Target, the KH-like domain of the GTPase Der from *Helicobacter pylori*: KRIPTSLLNSVINQATQKHPLPSDGGKLVKVYYATQFATKPPQISLIMNRPKALHFSYKRYLINTLRKEFNFLGTPLILNAKDKK
Starting binder, a nanobody: QVQLVESGGGLVQAGGSLRLSCAVSGRTSDIILTGWFRQAPGKEREFVAGITWSGSNTYVADSAKGRFTISRDNAKNSVYLQMDSLKPEDTALYYCAALVPLSGSGASFVNTKWYWGQGTQVTVSS

This is the structural model for those sequences.
Amino acid sequence: KRIPTSLLNSVINQATQKHPLPSDGGKLVKVYYATQFATKPPQISLIMNRPKALHFSYKRYLINTLRKEFNFLGTPLILNAKDKK
Amino acid sequence: QVQLVESGGGLVQAGGSLRLSCAVSGRTSDIILTGWFRQAPGKEREFVAGITWSGSNTYVADSAKGRFTISRDNAKNSVYLQMDSLKPEDTALYYCAALVPLSGSGASFVNTKWYWGQGTQVTVSS
């Protein structure tokens, strides 16, 4: 299953507005873009300024949000973070 | 702001190869990601491959994995898509694109905009 890119980015944006990413040692942690590059299983990359600051609990929050919004029941969903630079 | 000019499209037989080029100019310092999208008639524009502006990370869609390679030439501000083992289903208008942050964002999610080239047609005959 492929999610339309505009819709994927909208849902990630809304999730970060509801529960902002925690700062990393006083530095802002930002997401610039989300892209789905695979479908078997669904694999989504977040482009971030501080990818190592995407801690397990927040990653799980995003995965749960995506599963709910896009009906990925019974399908593993992989979420990765990559450096924007 | 950012201008993108594609070249290298054309007609090729199945199993053949093409190399698409994209010259990127303008305010390139803020570019996060460059890459290629394609759009076949009656279909939505789909991601094909991307490369971070630094060149350190690449992304390739499942449909192109193992066949297409994206690369970047820092000296020329150019992005290339090497397309091998082409199939008729690869026929599409291929767009070079650059992702740039918009100013004024302080939130966890940065507002961004894609800049698009004019597209170059790739036609793969059987």
């Amino acid at each position: 299953k492929r999610i339309p890119t505009s819709l994927l980015n909208s849902v990630i944006n809304q999730a970060t507005q509801k529960h902002p990413l925690p700062s990393d040692g006083g530095k802002l942690v930002k997401v610039y873009y989300a892209t789905q590059f695979a479908t078997k299983p669904p694999q989504i990359s977040l482009i971030m300024n501080r990818p190592k600051a995407l801690h397990f609990s927040y990653k799980r929050y995003l995965i749960n949000t995506l599963r709910k919004e896009f009906n990925f029941l019974g399908t593993p969903l992989i979420l990765n973070a990559k450096d924007k630079k | 702001q950012v201008q993108l000019v594609e070249s290298g499209g054309g007609l090729v037989q199945a199993g053949g190869s093409l190399r698409l080029s994209c010259a990127v100019s303008g305010r390139t310092s803020d570019i996060i990601l460059t890459g290629w999208f394609r759009q076949a008639p009656g279909k939505e524009r789909e991601f094909v491959a991307g490369i971070t502006w630094s060149g350190s990370n690449t992304y390739v869609a499942d449909s192109a994995k193992g066949r297409f390679t994206i690369s970047r030439d820092n000296a020329k501000n150019s992005v290339y898509l090497q397309m091998d083992s082409l199939k008729p289903e690869d026929t599409a208008l291929y767009y070079c694109a650059a992702l740039v942050p918009l100013s004024g964002s302080g939130a966890s999610f940065v507002n961004t905009k894609w800049y698009w080239g004019q597209g170059t047609q790739v036609t793969v005959s059987s």

Der is a bacterial GTPase that takes part in ribosome assembly. Residues are numbered sequentially along each chain shown, so the nanobody positions do not follow a standard antibody scheme. Every structure and every outcome below is computed, not measured, and the binding predictions may be mistaken.

The site on the target combines three kinds of surface. One is a helical patch with N9, I12, N13, T16 and Q17, bordered by the loop residues L21, L28, K30 and V31. The second is a strand surface that displays Y32, Y33, F37, S45 and I47. The third is a lysine-rich end, with K82, K84 and K85 around D83.

In the starting binder, CDR3 covers the helical patch: F109 sits among N9, I12, N13 and V31 of the target, while S108 lies against T16 and L21. V110 contacts the target's K30 and Y32, and L99 and W114 meet its Y33. CDR1 places I32 on Y32 and L33 on I47 of the target. CDR2 reaches the lysine-rich end through S54, S56, N57 and Y59. The starting binder is the first parent sequence, and each candidate is compared with the parent sequence of the moment.

### F to L at position 109, with N to E at position 111

This candidate is much less likely to bind, by the model, and the parent sequence is kept. In the parent, F109 of CDR3 fills the space between N9, I12, N13 and V31 of the target, while N111 has no steady partner there. With both mutations, the model no longer settles on a reliable placement. Leucine lacks the aromatic ring of phenylalanine, which may matter here, but the pair cannot show which mutation does the damage.

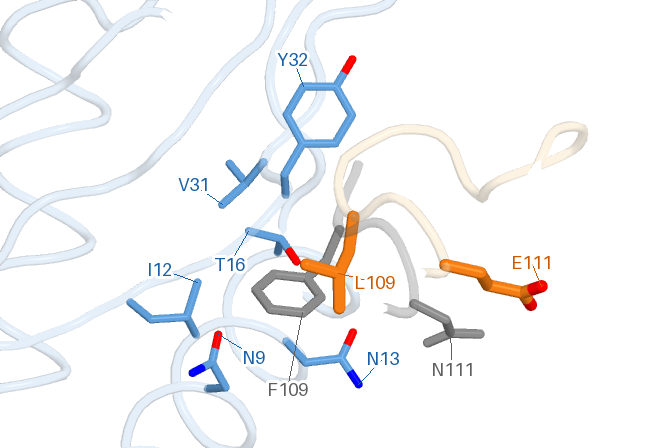
F109L and N111E near target residues N9, I12, N13, T16, V31 and Y32, with the old side chains in gray, the new ones in orange and the target's residues in blue. Here and below, any dashes link polar atoms that lie close in one sampled model; the text counts only contacts that most of the models share.

### T to F at position 112

The single mutation is predicted to destabilize the complex severely, so the parent sequence stands. T112, in CDR3, makes only light contact with Y32 and Y33 of the target. Once phenylalanine takes its place, no dependable pose is found. The added bulk may be hard to fit, although such slight contacts do not themselves explain so large a drop.

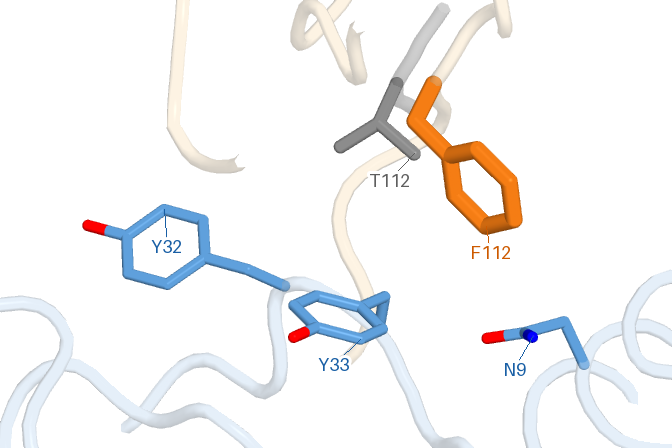
T112F beside target residues N9, Y32 and Y33.

### S to F at position 108, with F to V at position 109

The modelled interaction gets far weaker with this pair, and neither mutation is carried forward. S108 rests against T16 and L21 of the target, its side chain hydrogen-bonds to the backbone of L21, and its own backbone pairs with that of V31. Its neighbour F109 covers N9, I12, N13 and V31. The candidate has no trustworthy pose in which to look for these contacts. Phenylalanine is much larger than serine and valine is smaller than phenylalanine, so both sizes may be wrong for their places, but the two effects are not separated.

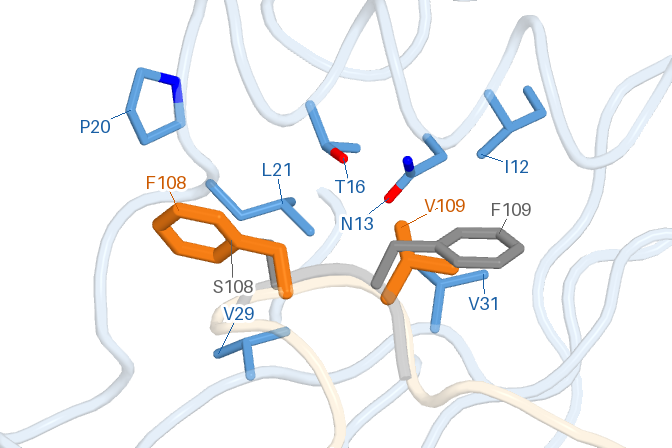
S108F and F109V near target residues I12, N13, T16, P20, L21, V29 and V31.

### S to R at position 54, with S to I at position 108

Here too the candidate is expected to be a far weaker binder, and the parent sequence remains unchanged. The two mutations fall in different loops. In CDR2, S54 touches the target's K85 and hydrogen-bonds to its backbone; in CDR3, S108 holds T16, L21 and V31 as before. The model gives no firm placement for the variant. Arginine brings positive charge towards a lysine, a plausible source of repulsion, yet isoleucine at 108 could equally be responsible.

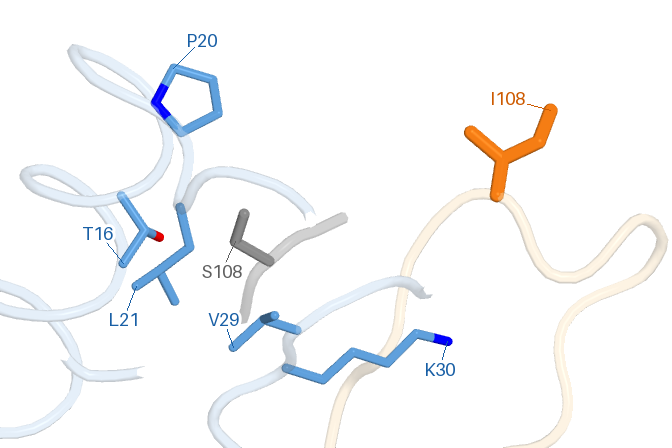
S108I, with the variant laid onto the earlier design's pose, near target residues T16, P20, L21, V29 and K30.

### T to A at position 112

This candidate ranks far lower than the parent sequence, which is retained. T112 only grazes Y32 and Y33 of the target, and alanine leaves the model without a reliable pose. The mutation removes a hydroxyl and a methyl group, but the contacts offer no clear reason for such a large effect.

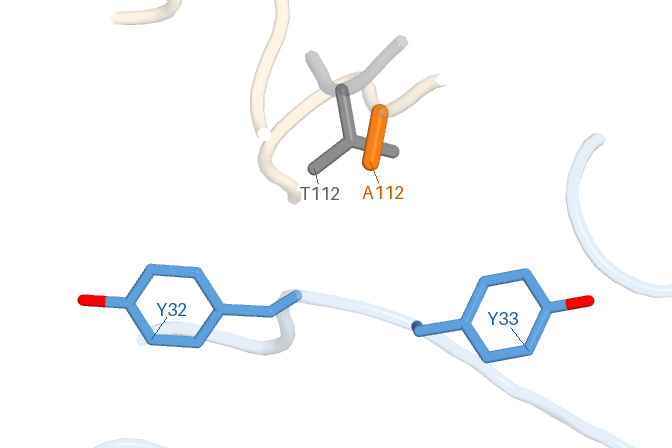
T112A beside target residues Y32 and Y33.

### G to N at position 106, with A to P at position 107

The complex is predicted to be more stable with this pair, and both mutations enter the parent sequence. Before the change, G106 is only loosely near L28 of the target and A107 only loosely near K30. Afterwards, the side chain of N106 hydrogen-bonds to N13, through both its backbone and its side chain, and to the side chain of T16, while also resting against Q17. P107 remains a light neighbour of L28, V29 and K30. The new polar contacts of N106 are a likely reason for the gain, though proline's share is not isolated.

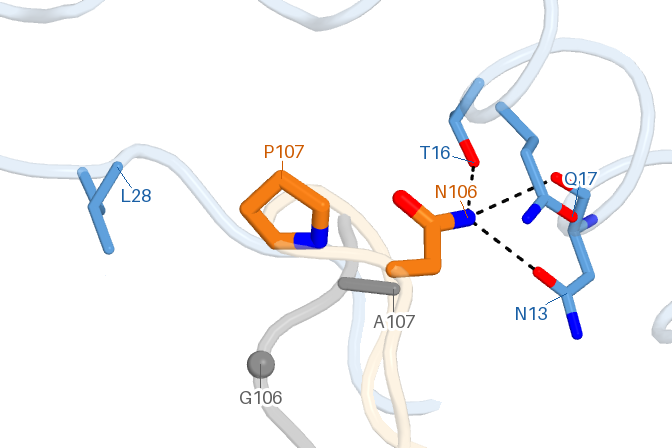
G106N and A107P, with the old binder laid onto the new pose, near target residues N13, T16, Q17 and L28.

### S to E at position 54

With glutamate here, the candidate is more likely to bind, by the model, and it becomes the new parent sequence. S54 lies against K85 of the target, and E54 stays against the same residue. Nearby, the backbone of the binder's S56 gains a hydrogen bond with the backbone of K85. A negative charge plausibly suits this lysine-rich end of the target, even though no salt bridge appears in this model.

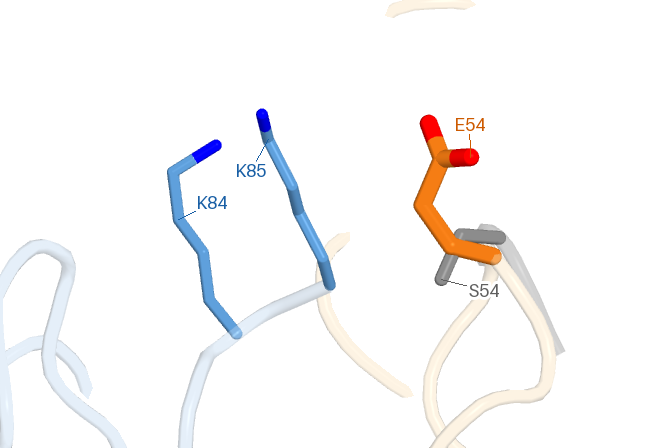
S54E beside target residues K84 and K85.

### L to F at position 99

The modelled interaction becomes much weaker, and L99 stays in the parent sequence. This CDR3 leucine sits against the target's Y33. Phenylalanine is also hydrophobic, yet the model cannot place the variant with any confidence. Its larger ring may not fit the space that leucine occupies.

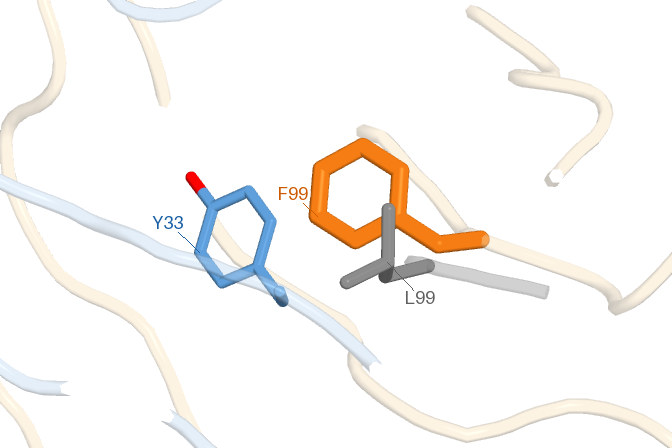
L99F beside target residue Y33.

### N to I at position 106

Isoleucine is predicted to destabilize the complex strongly, so N106 is kept. In the parent sequence, N106 hydrogen-bonds to N13 and T16 of the target and leans on Q17. I106 keeps only the contact with Q17. Its hydrocarbon side chain cannot form hydrogen bonds, which probably accounts for at least part of the loss.

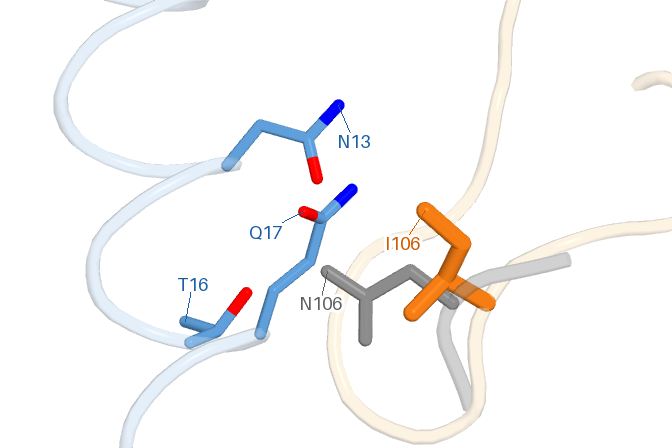
N106I near target residues N13, T16 and Q17.

### S to N at position 108, with F to L at position 109

This pair is expected to bind far more weakly than the parent sequence, and neither mutation is retained. S108 still serves T16, L21 and V31 of the target, and F109 still covers N9, I12, N13 and V31. With both residues replaced, no convincing pose emerges. Asparagine is polar like serine but larger, so size may be the difficulty at 108; the change at 109 leaves that unproven.

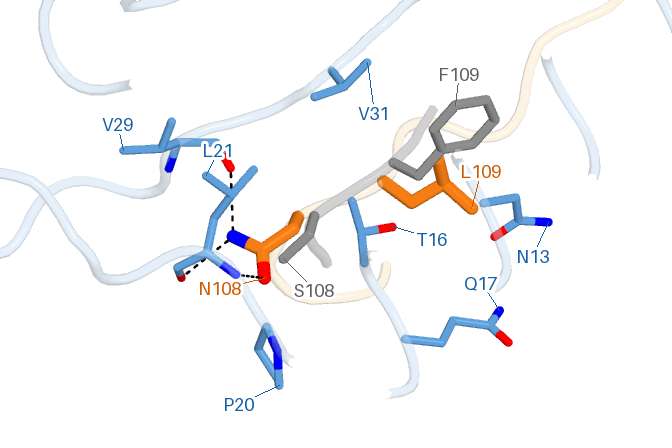
S108N and F109L near target residues N13, T16, Q17, P20, L21, V29 and V31.

### Y to N at position 59

The candidate ranks level with the parent sequence, which is left as it was. Y59 of CDR2 lies across T35, S45, I47 and K82 of the target. N59 instead hydrogen-bonds to S45 and K82. Around it, the binder's F47 moves onto T35 and the backbone of T58 bonds to K82, while the binder's L33 loses its contact with the target's I47. Polar contacts may roughly compensate for the lost hydrophobic ones.

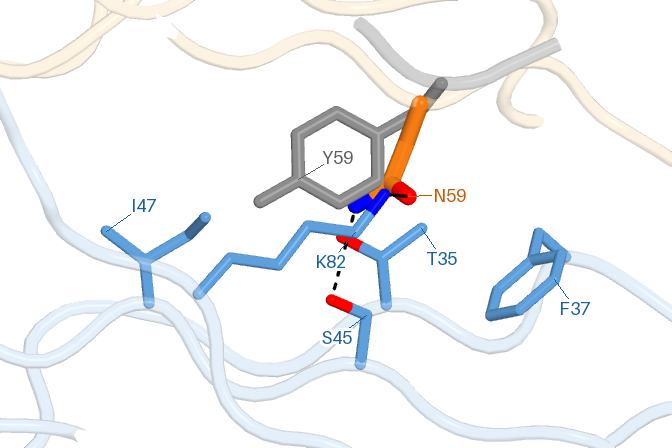
Y59N near target residues T35, F37, S45, I47 and K82.

### F to G at position 109

By the model, this candidate is far less likely to bind, and F109 is retained. The phenylalanine occupies the patch formed by N9, I12, N13 and V31 of the target. Glycine has no side chain to fill that space, and the prediction yields no dependable pose. The loss of hydrophobic bulk is the likeliest reason.

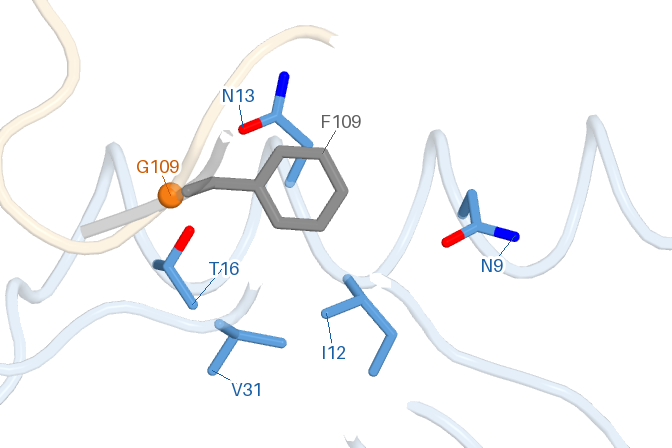
F109G near target residues N9, I12, N13, T16 and V31.

### T to V at position 112

Valine makes the candidate rank lower, a plain loss but not a collapse, and T112 stays. Like threonine, V112 brushes lightly against Y32 and Y33 of the target. The differences lie in CDR2: S56 loses its hydrogen bonds to the backbone of K85 and N57 loses its contact with K82, while N57 gains a bond to the backbone of K85. Valine is close to threonine in size but lacks the hydroxyl; how that would disturb a distant loop is not evident from the contacts.

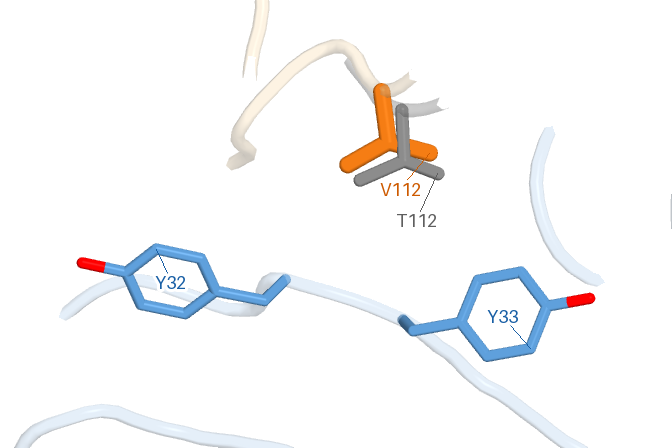
T112V beside target residues Y32 and Y33.

### F to L at position 109

Tested alone, this mutation is predicted to destabilize the complex severely, and the parent sequence is unchanged. F109 again starts out against N9, I12, N13 and V31 of the target, and the model finds no reliable placement for L109. Leucine is hydrophobic, so greasiness alone does not seem to be enough; the aromatic ring appears to matter.

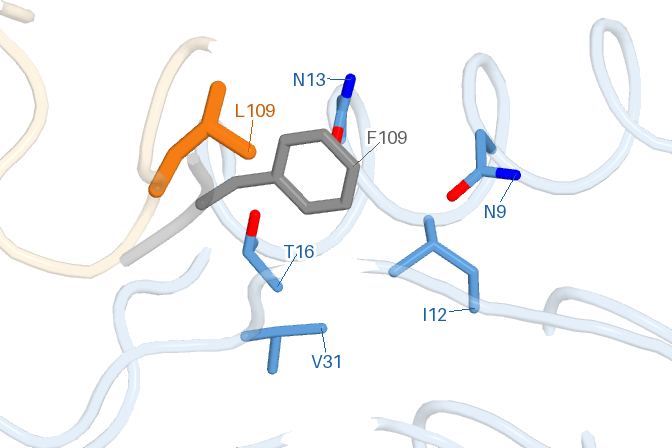
F109L near target residues N9, I12, N13, T16 and V31.

### L to E at position 33

The candidate is expected to be a far weaker binder, and L33 is kept. This CDR1 leucine touches Y33 and I47 of the target. With glutamate, the model does not arrive at a credible pose. A negative charge is probably a poor match for this largely hydrophobic spot.

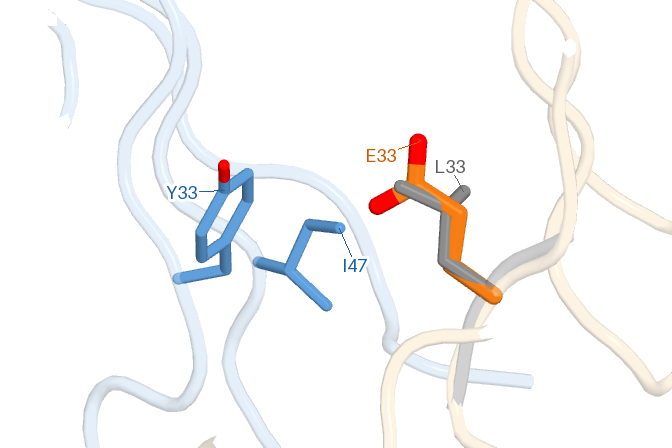
L33E, with the variant laid onto the earlier design's pose, beside target residues Y33 and I47.

### Y to L at position 59

Leucine gives a stronger modelled interaction, and the mutation joins the parent sequence. Y59 lies on T35, S45, I47 and K82 of the target; L59 settles on F37, S45 and K82. Elsewhere, E54 forms a salt bridge with the target's K84 and the backbone of T58 bonds to K82. In exchange, L33 leaves the target's I47 and S56 gives up its hydrogen bonds with K85. The compact hydrophobic side chain may suit F37, and the new salt bridge may also contribute.

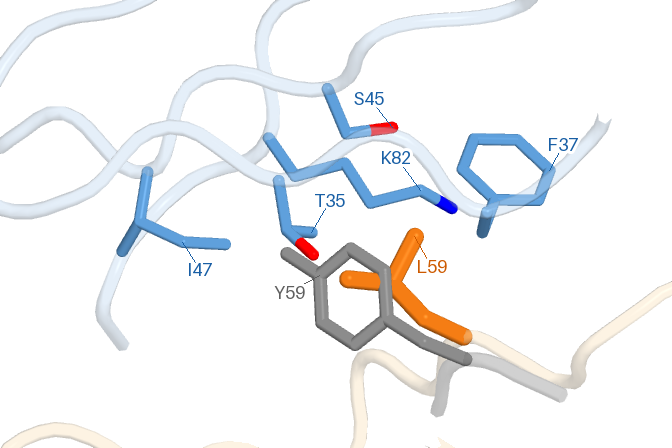
Y59L near target residues T35, F37, S45, I47 and K82.

### I to V at position 32, with V to Y at position 110

This pair ranks far below the parent sequence, and neither mutation is adopted. V32 still meets the target's Y32 and adds K84, while Y110 keeps the contacts of V110 with K30, Y32 and the backbone of V31. The binder's P101 also reaches Y32. Against this, the T58 backbone bond to K82 and the W114 hydrogen bond to Y33 disappear. These losses seem too small to explain the size of the drop, and the mutations are not separated.

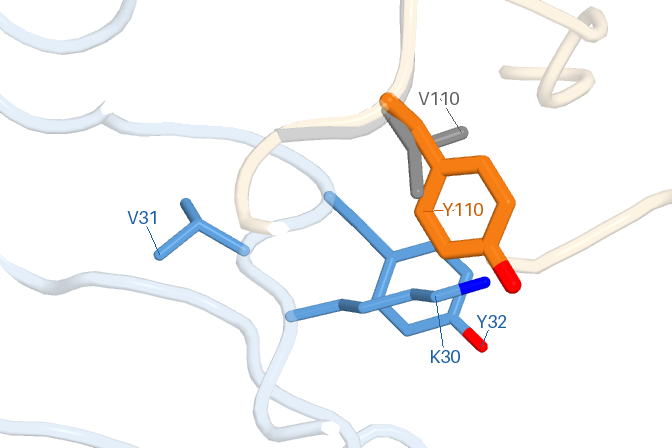
V110Y near target residues K30, V31 and Y32.

### S to T at position 108

The modelled interaction is much weaker with threonine, so S108 remains. Serine touches T16 and L21 of the target, hydrogen-bonds to the backbone of L21 and pairs with the backbone of V31. T108 keeps only the pairing with V31. Threonine retains the hydroxyl and adds a methyl group, so the likely problem is lack of room.

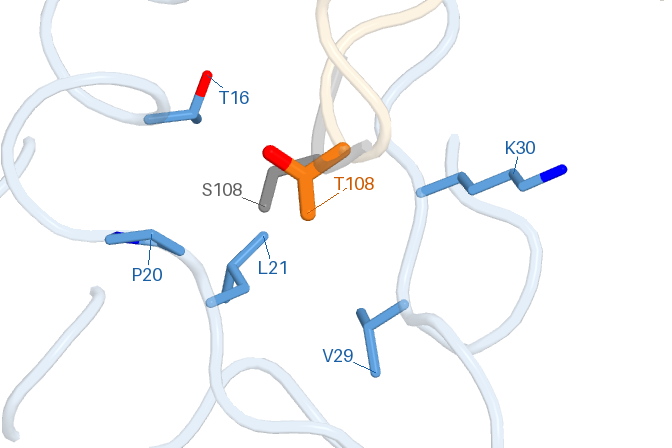
S108T near target residues T16, P20, L21, V29 and K30.

### The final design and what this target wants

The overall best design is the one with leucine at position 59. It combines S54E, Y59L, G106N and A107P, and ranks far higher than the starting binder in the predictions.

Final binder: QVQLVESGGGLVQAGGSLRLSCAVSGRTSDIILTGWFRQAPGKEREFVAGITWEGSNTLVADSAKGRFTISRDNAKNSVYLQMDSLKPEDTALYYCAALVPLSGSNPSFVNTKWYWGQGTQVTVSS

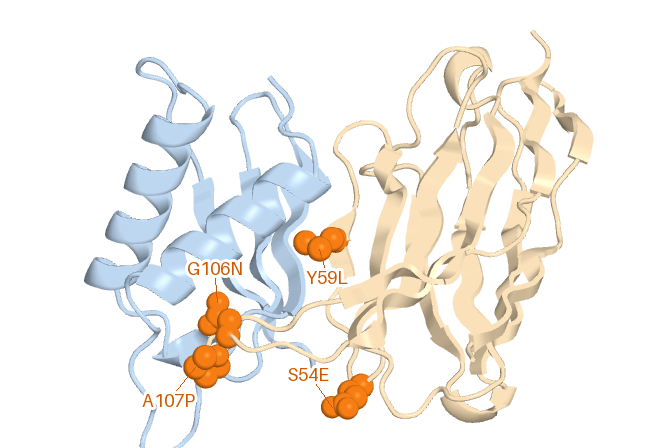
The whole final complex, with the target in pale blue, the binder in pale orange and the side chains that differ from the start as orange spheres.

The predictions favor a CDR3 that fits the helical patch closely. Position 109 wants phenylalanine, set among N9, I12, N13 and V31 of the target: leucine and glycine both fail there on their own, and valine fails in a pair. Position 108 wants a small side chain that can hydrogen-bond, as serine does with L21. Threonine alone is already too much, and phenylalanine, isoleucine and asparagine, all larger than serine, fail in pairs. Position 106 favors a polar residue that can bond to N13 and T16. Asparagine arrives together with P107, so its own gain is not measured separately, but replacing it with isoleucine is costly.

At the lysine-rich end, glutamate at position 54 is favored near K84 and K85. Arginine there is best avoided on grounds of charge, though it is tested only alongside a change at 108. Position 59 tolerates asparagine and does better with leucine, which rests on F37, S45 and K82.

Beside the target's tyrosines, leucine is preferred at positions 33 and 99; a negative charge at 33 and a bulkier ring at 99 both fare badly. Threonine at 112 is best left alone, since phenylalanine, alanine and, less severely, valine all lower the ranking, for reasons the contacts do not reveal. I32 and V110 are also safer unchanged, although they are tested only together.